The target is a 4-oxalocrotonate tautomerase from Actinomycetes. The site addressed here is a largely helical surface, where nonpolar side chains lie among acidic ones.

Target sequence: MPMWQIFAPEGAYDAADKRAFSNAITDVYADLAGLPRFYVVVVFEERPPGTIWVGGEPADNFVRVVIDHIARQLDTPELRDLTMEMMEATLEPFAKDRGFDWEIHIDETPLDLWRTQGLVPPPPESDEEKRWARDNAASPWQGEDADQLA

The starting design is a helical minibinder of 93 residues: GSLKAAKKQFRILVRANLAFAQGKQEELEKELNKAVAAMEEDAPSEFVLALAKNLLEKLEEKIDELTDEARKAYRALKKVYKKAKAEYDAENS

A model of the two together, with the target as the first chain:
Amino acid sequence: MPMWQIFAPEGAYDAADKRAFSNAITDVYADLAGLPRFYVVVVFEERPPGTIWVGGEPADNFVRVVIDHIARQLDTPELRDLTMEMMEATLEPFAKDRGFDWEIHIDETPLDLWRTQGLVPPPPESDEEKRWARDNAASPWQGEDADQLA
Amino acid sequence: GSLKAAKKQFRILVRANLAFAQGKQEELEKELNKAVAAMEEDAPSEFVLALAKNLLEKLEEKIDELTDEARKAYRALKKVYKKAKAEYDAENS
């Protein structure tokens, strides 16, 4: 499940921007990885002037993006570099093109440290994940009996 | 494929998708034409093909709402996509 936290100055993104940005992010994961769209969570963390600091100075023109990728981890340097390029391409219209300074990174979380709606999520690319993608909703499945999560 | 070519193609397709979502038809036309040129210059990766396919499907659903210029660019991209996809499948199946 991709979790995006976008720390930005107050007023950086209006409602139309947030819709466009959130959907651009969601489209990348759904279109390229086949993820259920509801797996993608985007949180805009708007900050008042004087609350973002970089290098010990106030940074009121700075966007900081923190991404946590749960379950689908990047195993090679090549895949990591390609993924960072895709994320930067998604971010550019909303950060670089707006004249913001920006920084982005991805954290990774193991599959077994993740729950949604109280359910154990199905393995990547399983028939159950494809069903969750078709339904755009989590639902019970046979392998979710929790004590066998290995 | 070239990582540099993949990066260029990703950036163009992301911008085209955004221009479409925002109803910016002149920008959409420009980005679609850039995508055509880039995909003719370098064979697209599987990921670029997937993004192009989804964009083309979105454009097709709203084709009557496109300007004549954007519609022409859509048709050009569709043609290049079909050729690139066939070549990819022949090399990877």

All structures here are computer models, and every effect on binding is predicted from those models rather than measured.

At the start, the binder meets the target through helices 1 and 3. Binder residues L3, F10 and F47 gather around target L82, while V14 rests against target A89. The binder's K7, R11, R15 and K58 form salt bridges with acidic target side chains. Each step makes a swap in the running best, which is initially the starting design.

The first step is Q22F, in binder helix 1, where the glutamine only grazes target A20. The swap is predicted to impair binding. The variant has no reliable placement on the target, so its contacts cannot be read, and so marginal an original contact does little to explain the loss. Q22 stays.

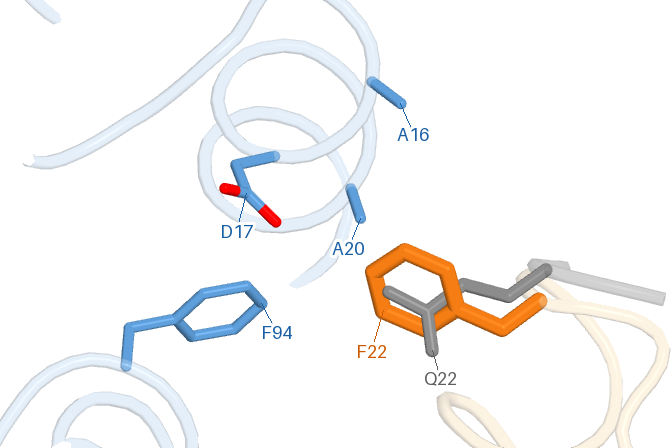
Binder swap Q22F, with the old side chain in gray, the new one in orange, and target A16, D17, A20 and F94 in blue. Only one of the repeated predictions is pictured each time, with dashes for its possible hydrogen bonds; the discussion ignores those that don't recur across predictions.

Next, R15K alters a helix 1 arginine that forms salt bridges with target E92 and D97. Predicted affinity falls sharply, and the model no longer settles on a bound arrangement. Lysine keeps the positive charge, so charge alone seems insufficient. Arginine's longer reach and broad guanidinium group probably let it engage these carboxylates in a way that a single amine cannot.

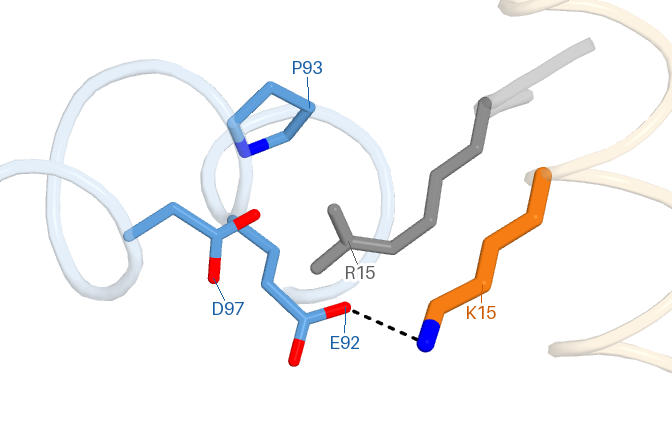
R15K on the binder, shown with target E92, P93 and D97.

L18V shortens a helix 1 leucine that lies against target P93 and F94. This swap is predicted to be tolerated, ranking about level with the running best. Valine touches the same target residues, while binder V14 gains a contact with target T90 and binder Q22 with target F94. A smaller aliphatic group apparently does much the same job, but it offers no clear gain and is not carried forward.

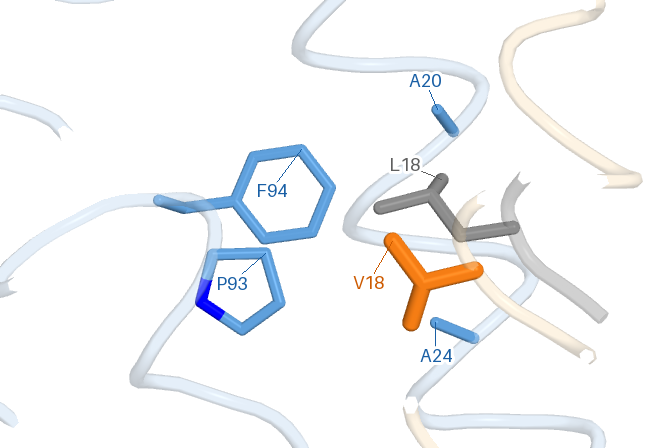
The L18V swap beside target A20, A24, P93 and F94.

In binder helix 3, F47V replaces a phenylalanine whose ring leans on target L82. The calculation disfavors the change and gives no dependable picture of the new interface. Valine is still nonpolar, but it may be too short to reach the target leucine from this position.

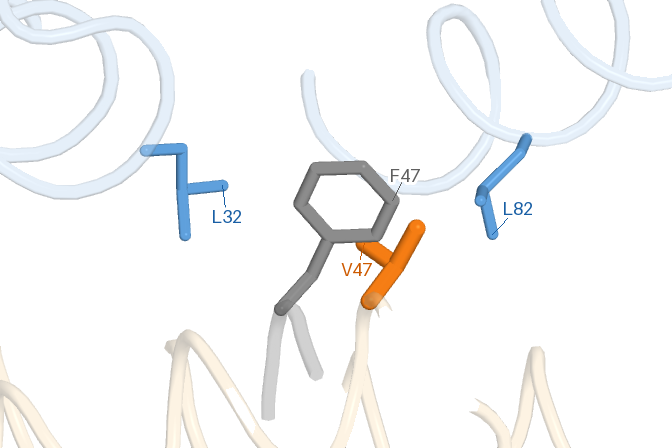
Binder swap F47V with target L32 and L82.

F47A cuts the same side chain, the partner of target L82, down to a methyl group. It is predicted to be damaging, and the binder's position becomes uncertain. Alanine generally suits a helix well, so lost nonpolar contact is a likelier cause than an unfavorable backbone preference.

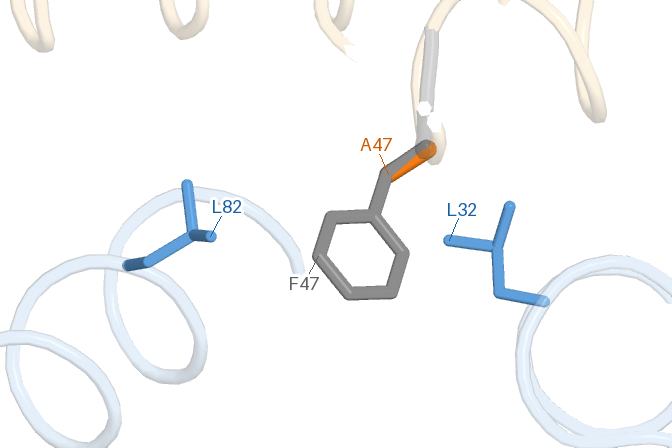
F47A laid onto the starting design's pose, near target L32 and L82.

Back in helix 1, N17K puts a lysine in place of an asparagine that just brushes target D27. Predicted affinity falls. A positive charge near an aspartate looks attractive on paper, but the modelled complex is too uncertain to show any salt bridge, and the contacts leave the result unexplained. The starting design remains the running best.

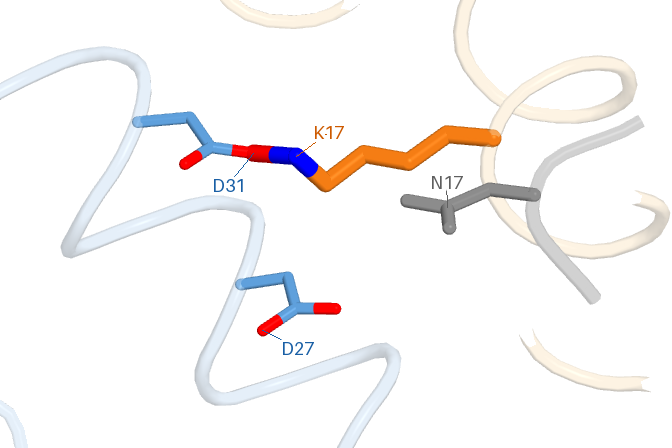
The N17K swap alongside target D27 and D31.

F10D exchanges a helix 1 phenylalanine, nestled against target L82 and M86, for aspartate. The swap is predicted to be severely damaging, and no trustworthy complex emerges. A carboxylate is costly to remove from water and bury against leucine and methionine, which probably accounts for the loss. Repulsion from the target's nearby acidic residues may add to it.

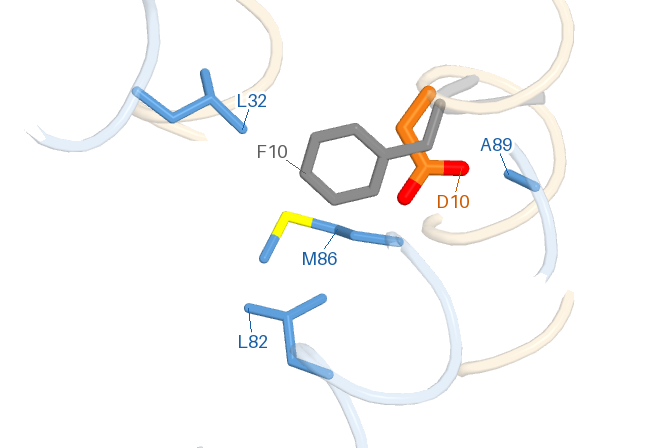
F10D superimposed on the starting pose, with target L32, L82, M86 and A89.

The next step, R11K, concerns a helix 1 arginine that pairs with target E85 and E92 and also lies along target A89. Lysine is disfavored by the calculation, and where it would sit is unresolved. The charge is unchanged, so the shorter side chain and its more limited hydrogen bonding are the likely handicaps.

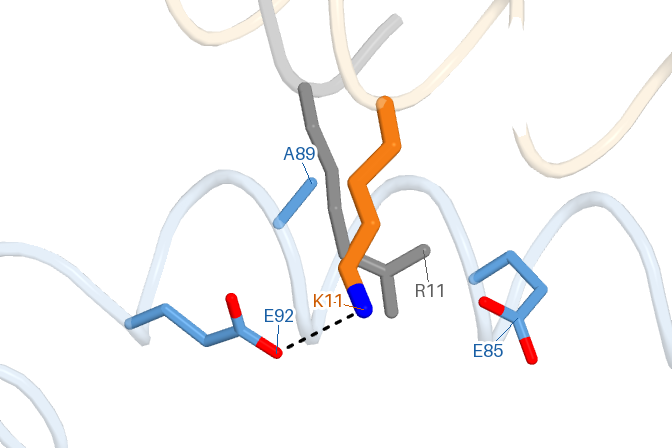
R11K on the binder, shown with target E85, A89 and E92.

With L18F, an aromatic ring replaces the binder leucine that contacts target P93 and F94. This is predicted to impair binding greatly. The model cannot place the variant with any assurance. Since valine is tolerated here, a reasonable inference is that the position accepts compact nonpolar groups but has too little room for a rigid ring.

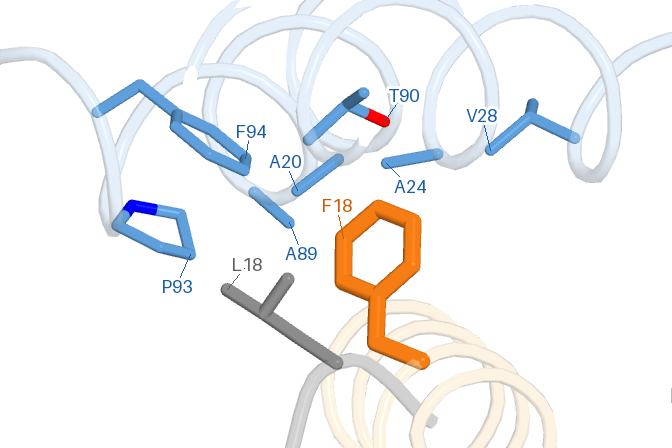
The L18F swap among target residues including A24, V28, P93 and F94.

R15A removes the binder side chain that bridges to target E92 and D97, leaving only a methyl group. There is a large fall in predicted affinity, with no well-defined binding mode. Alanine can form neither salt bridge, which fits the idea that these pairings help anchor helix 1 in the starting design.

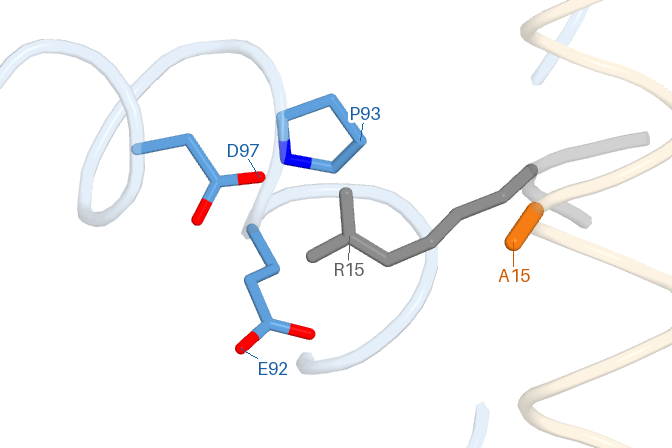
Binder swap R15A opposite target E92, P93 and D97.

L18W brings tryptophan to the spot where the binder's leucine meets target P93 and F94. The calculation strongly disfavors it, and the bound geometry is left in doubt. Both aromatic replacements fare much worse than leucine or valine, which points to size and shape as the probable limit. Extra nonpolar surface helps only when it fits.

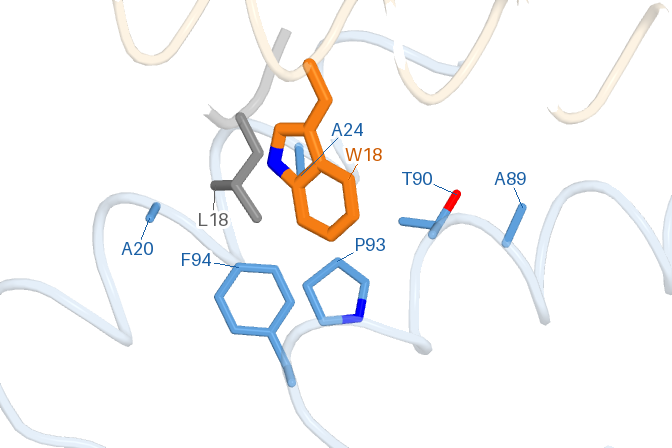
L18W with surrounding target residues, including A24, T90, P93 and F94.

On helix 3, N54H changes an asparagine that sits against target D31. Histidine is predicted to impair binding, and its contacts cannot be assigned reliably. The ring may fit less easily than the small amide, although a single swap without a usable structure cannot establish the cause.

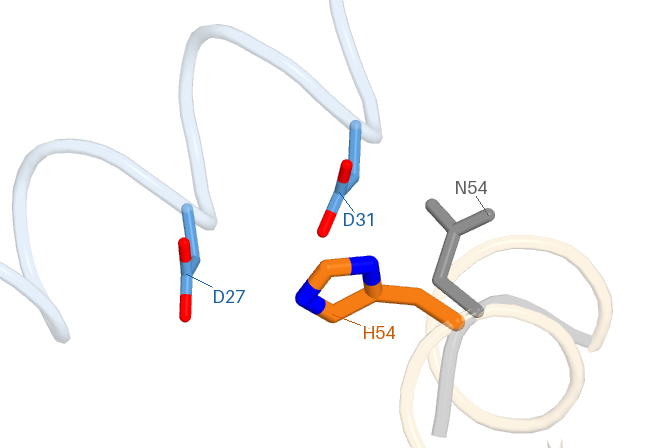
The N54H swap next to target D27 and D31.

F47D puts aspartate in place of the helix 3 ring that touches target L82. Predicted affinity falls, and the binder finds no convincing position. Valine, alanine and aspartate all rank below phenylalanine, so the simplest reading is that each loses the reach and surface of the ring. The negative charge need not be the main problem.

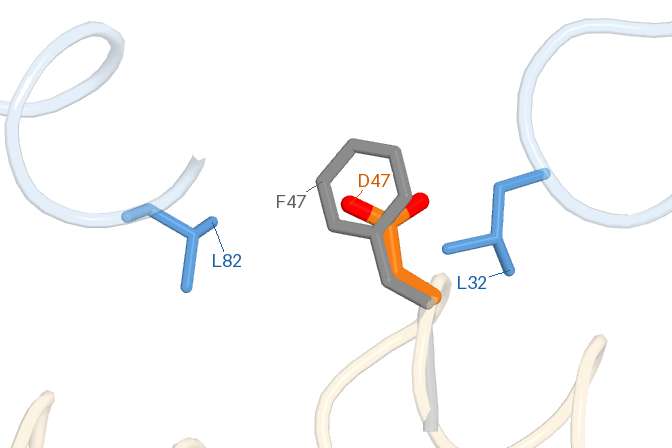
F47D overlaid on the starting pose, with target L32 and L82.

R15Y substitutes tyrosine for the binder arginine paired with target E92 and D97. The swap is predicted to be damaging, though less so than lysine or alanine. Once more the complex is poorly defined. Loss of the guanidinium group is a plausible cause common to all three variants, but the contacts do not say why tyrosine suffers least. The running best is still the starting design.

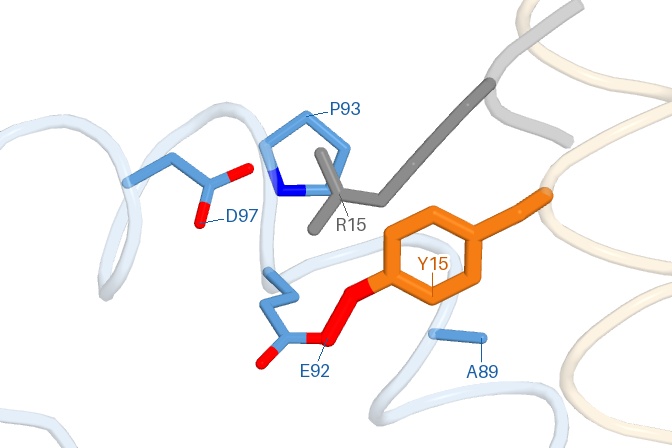
R15Y on the binder, shown with target A89, E92, P93 and D97.

F10V replaces the helix 1 ring lying against target L82 and M86 with a small, branched side chain. Predicted affinity rises sharply, and this variant becomes the running best. Valine keeps the contact with target M86 and touches E85 instead of L82, and the binder shifts on the target. Binder L3 now reaches target D81, V14 reaches M86, and L18 reaches A24. In exchange, binder R11 loses its salt bridge to target E92, R15 loses its bridge to D97, and L18 leaves F94.

The phenylalanine may have been too bulky to let helix 1 settle into this arrangement. Aspartate is also smaller, yet is strongly disfavored, so the position appears to need a side chain that is both compact and nonpolar. The same phenylalanine-to-valine swap is disfavored at binder position 47, a reminder that the value of a swap depends on its surroundings.

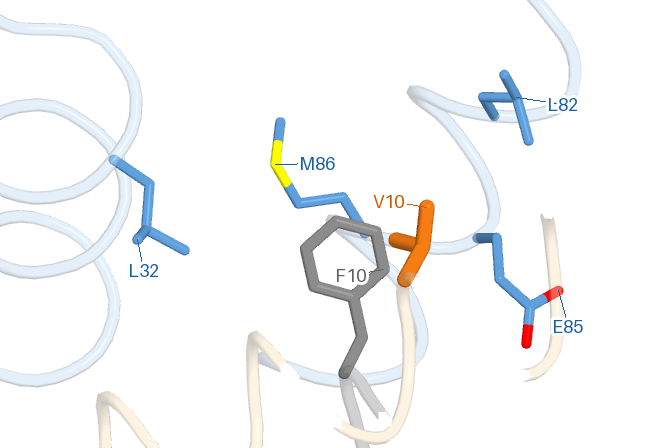
The F10V swap with target L32, L82, E85 and M86.

On the design carrying F10V, A21R lengthens a helix 1 alanine that makes only glancing contact with target D27. The swap is predicted to be highly advantageous and is kept in the new running best. The arginine lies along target D27 and forms a salt bridge with D31. Nearby, binder N17 now contacts target D31 and hydrogen-bonds to it, and binder L18 gains a contact with target V28. Binder L3 loses its contact with target D81, and binder K58 gives up a salt bridge to target D31 while still touching that residue.

Arginine probably helps by spanning a gap that alanine cannot, bringing positive charge to an acidic patch. The adjustments of its neighbors may contribute as well, so the gain cannot be assigned to the new salt bridge alone.

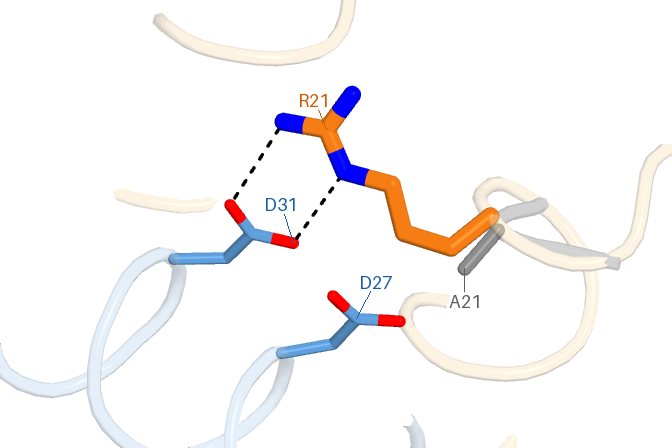
Binder swap A21R with target D27 and D31.

The best design overall is F10V/A21R, which has a confidently modelled interface and is predicted to bind far better than the start: GSLKAAKKQVRILVRANLAFRQGKQEELEKELNKAVAAMEEDAPSEFVLALAKNLLEKLEEKIDELTDEARKAYRALKKVYKKAKAEYDAENS

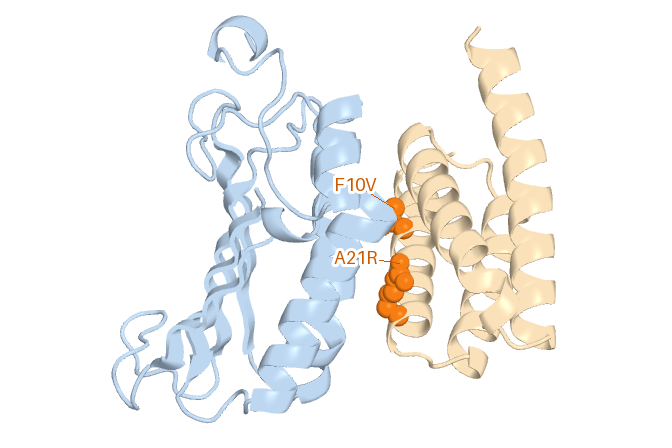
The whole final complex, with the target in pale blue, the binder in pale orange, and the side chains changed by F10V/A21R as orange spheres.

Taken together, the predictions favor a binder that lays compact nonpolar side chains along the middle of helix 1. Binder V10 and V14 meet target M86, with V14 also touching A89, while L18 meets target A24 and V28. Valine is much preferred to phenylalanine or aspartate at position 10. At position 18, leucine or valine serves in the starting design, and large aromatic rings are best avoided. Helix 3 supplies further nonpolar contact in the final model, with F47 against target L79 and L82, L51 against L32 and M86, and L55 against L32. Position 47 favors its large ring over every smaller replacement tried.

Around this core, the calculation favors arginines facing the target's acids: binder R11 with target E85, R15 with E92, and R21 with D31. Lysine is a poor substitute at positions 11 and 15, as are alanine and tyrosine at 15. Binder N17 and N54 provide hydrogen bonds in the final model, to target D31 and the backbone of L32 respectively, and the predictions argue against lysine at 17, histidine at 54 and phenylalanine at 22. The disfavored swaps were all assessed before the binder shifted, so those warnings are firmest for the starting arrangement. The favored pattern is a closely fitted nonpolar center, free of buried negative charge, with arginines and small amides reaching its acidic rim.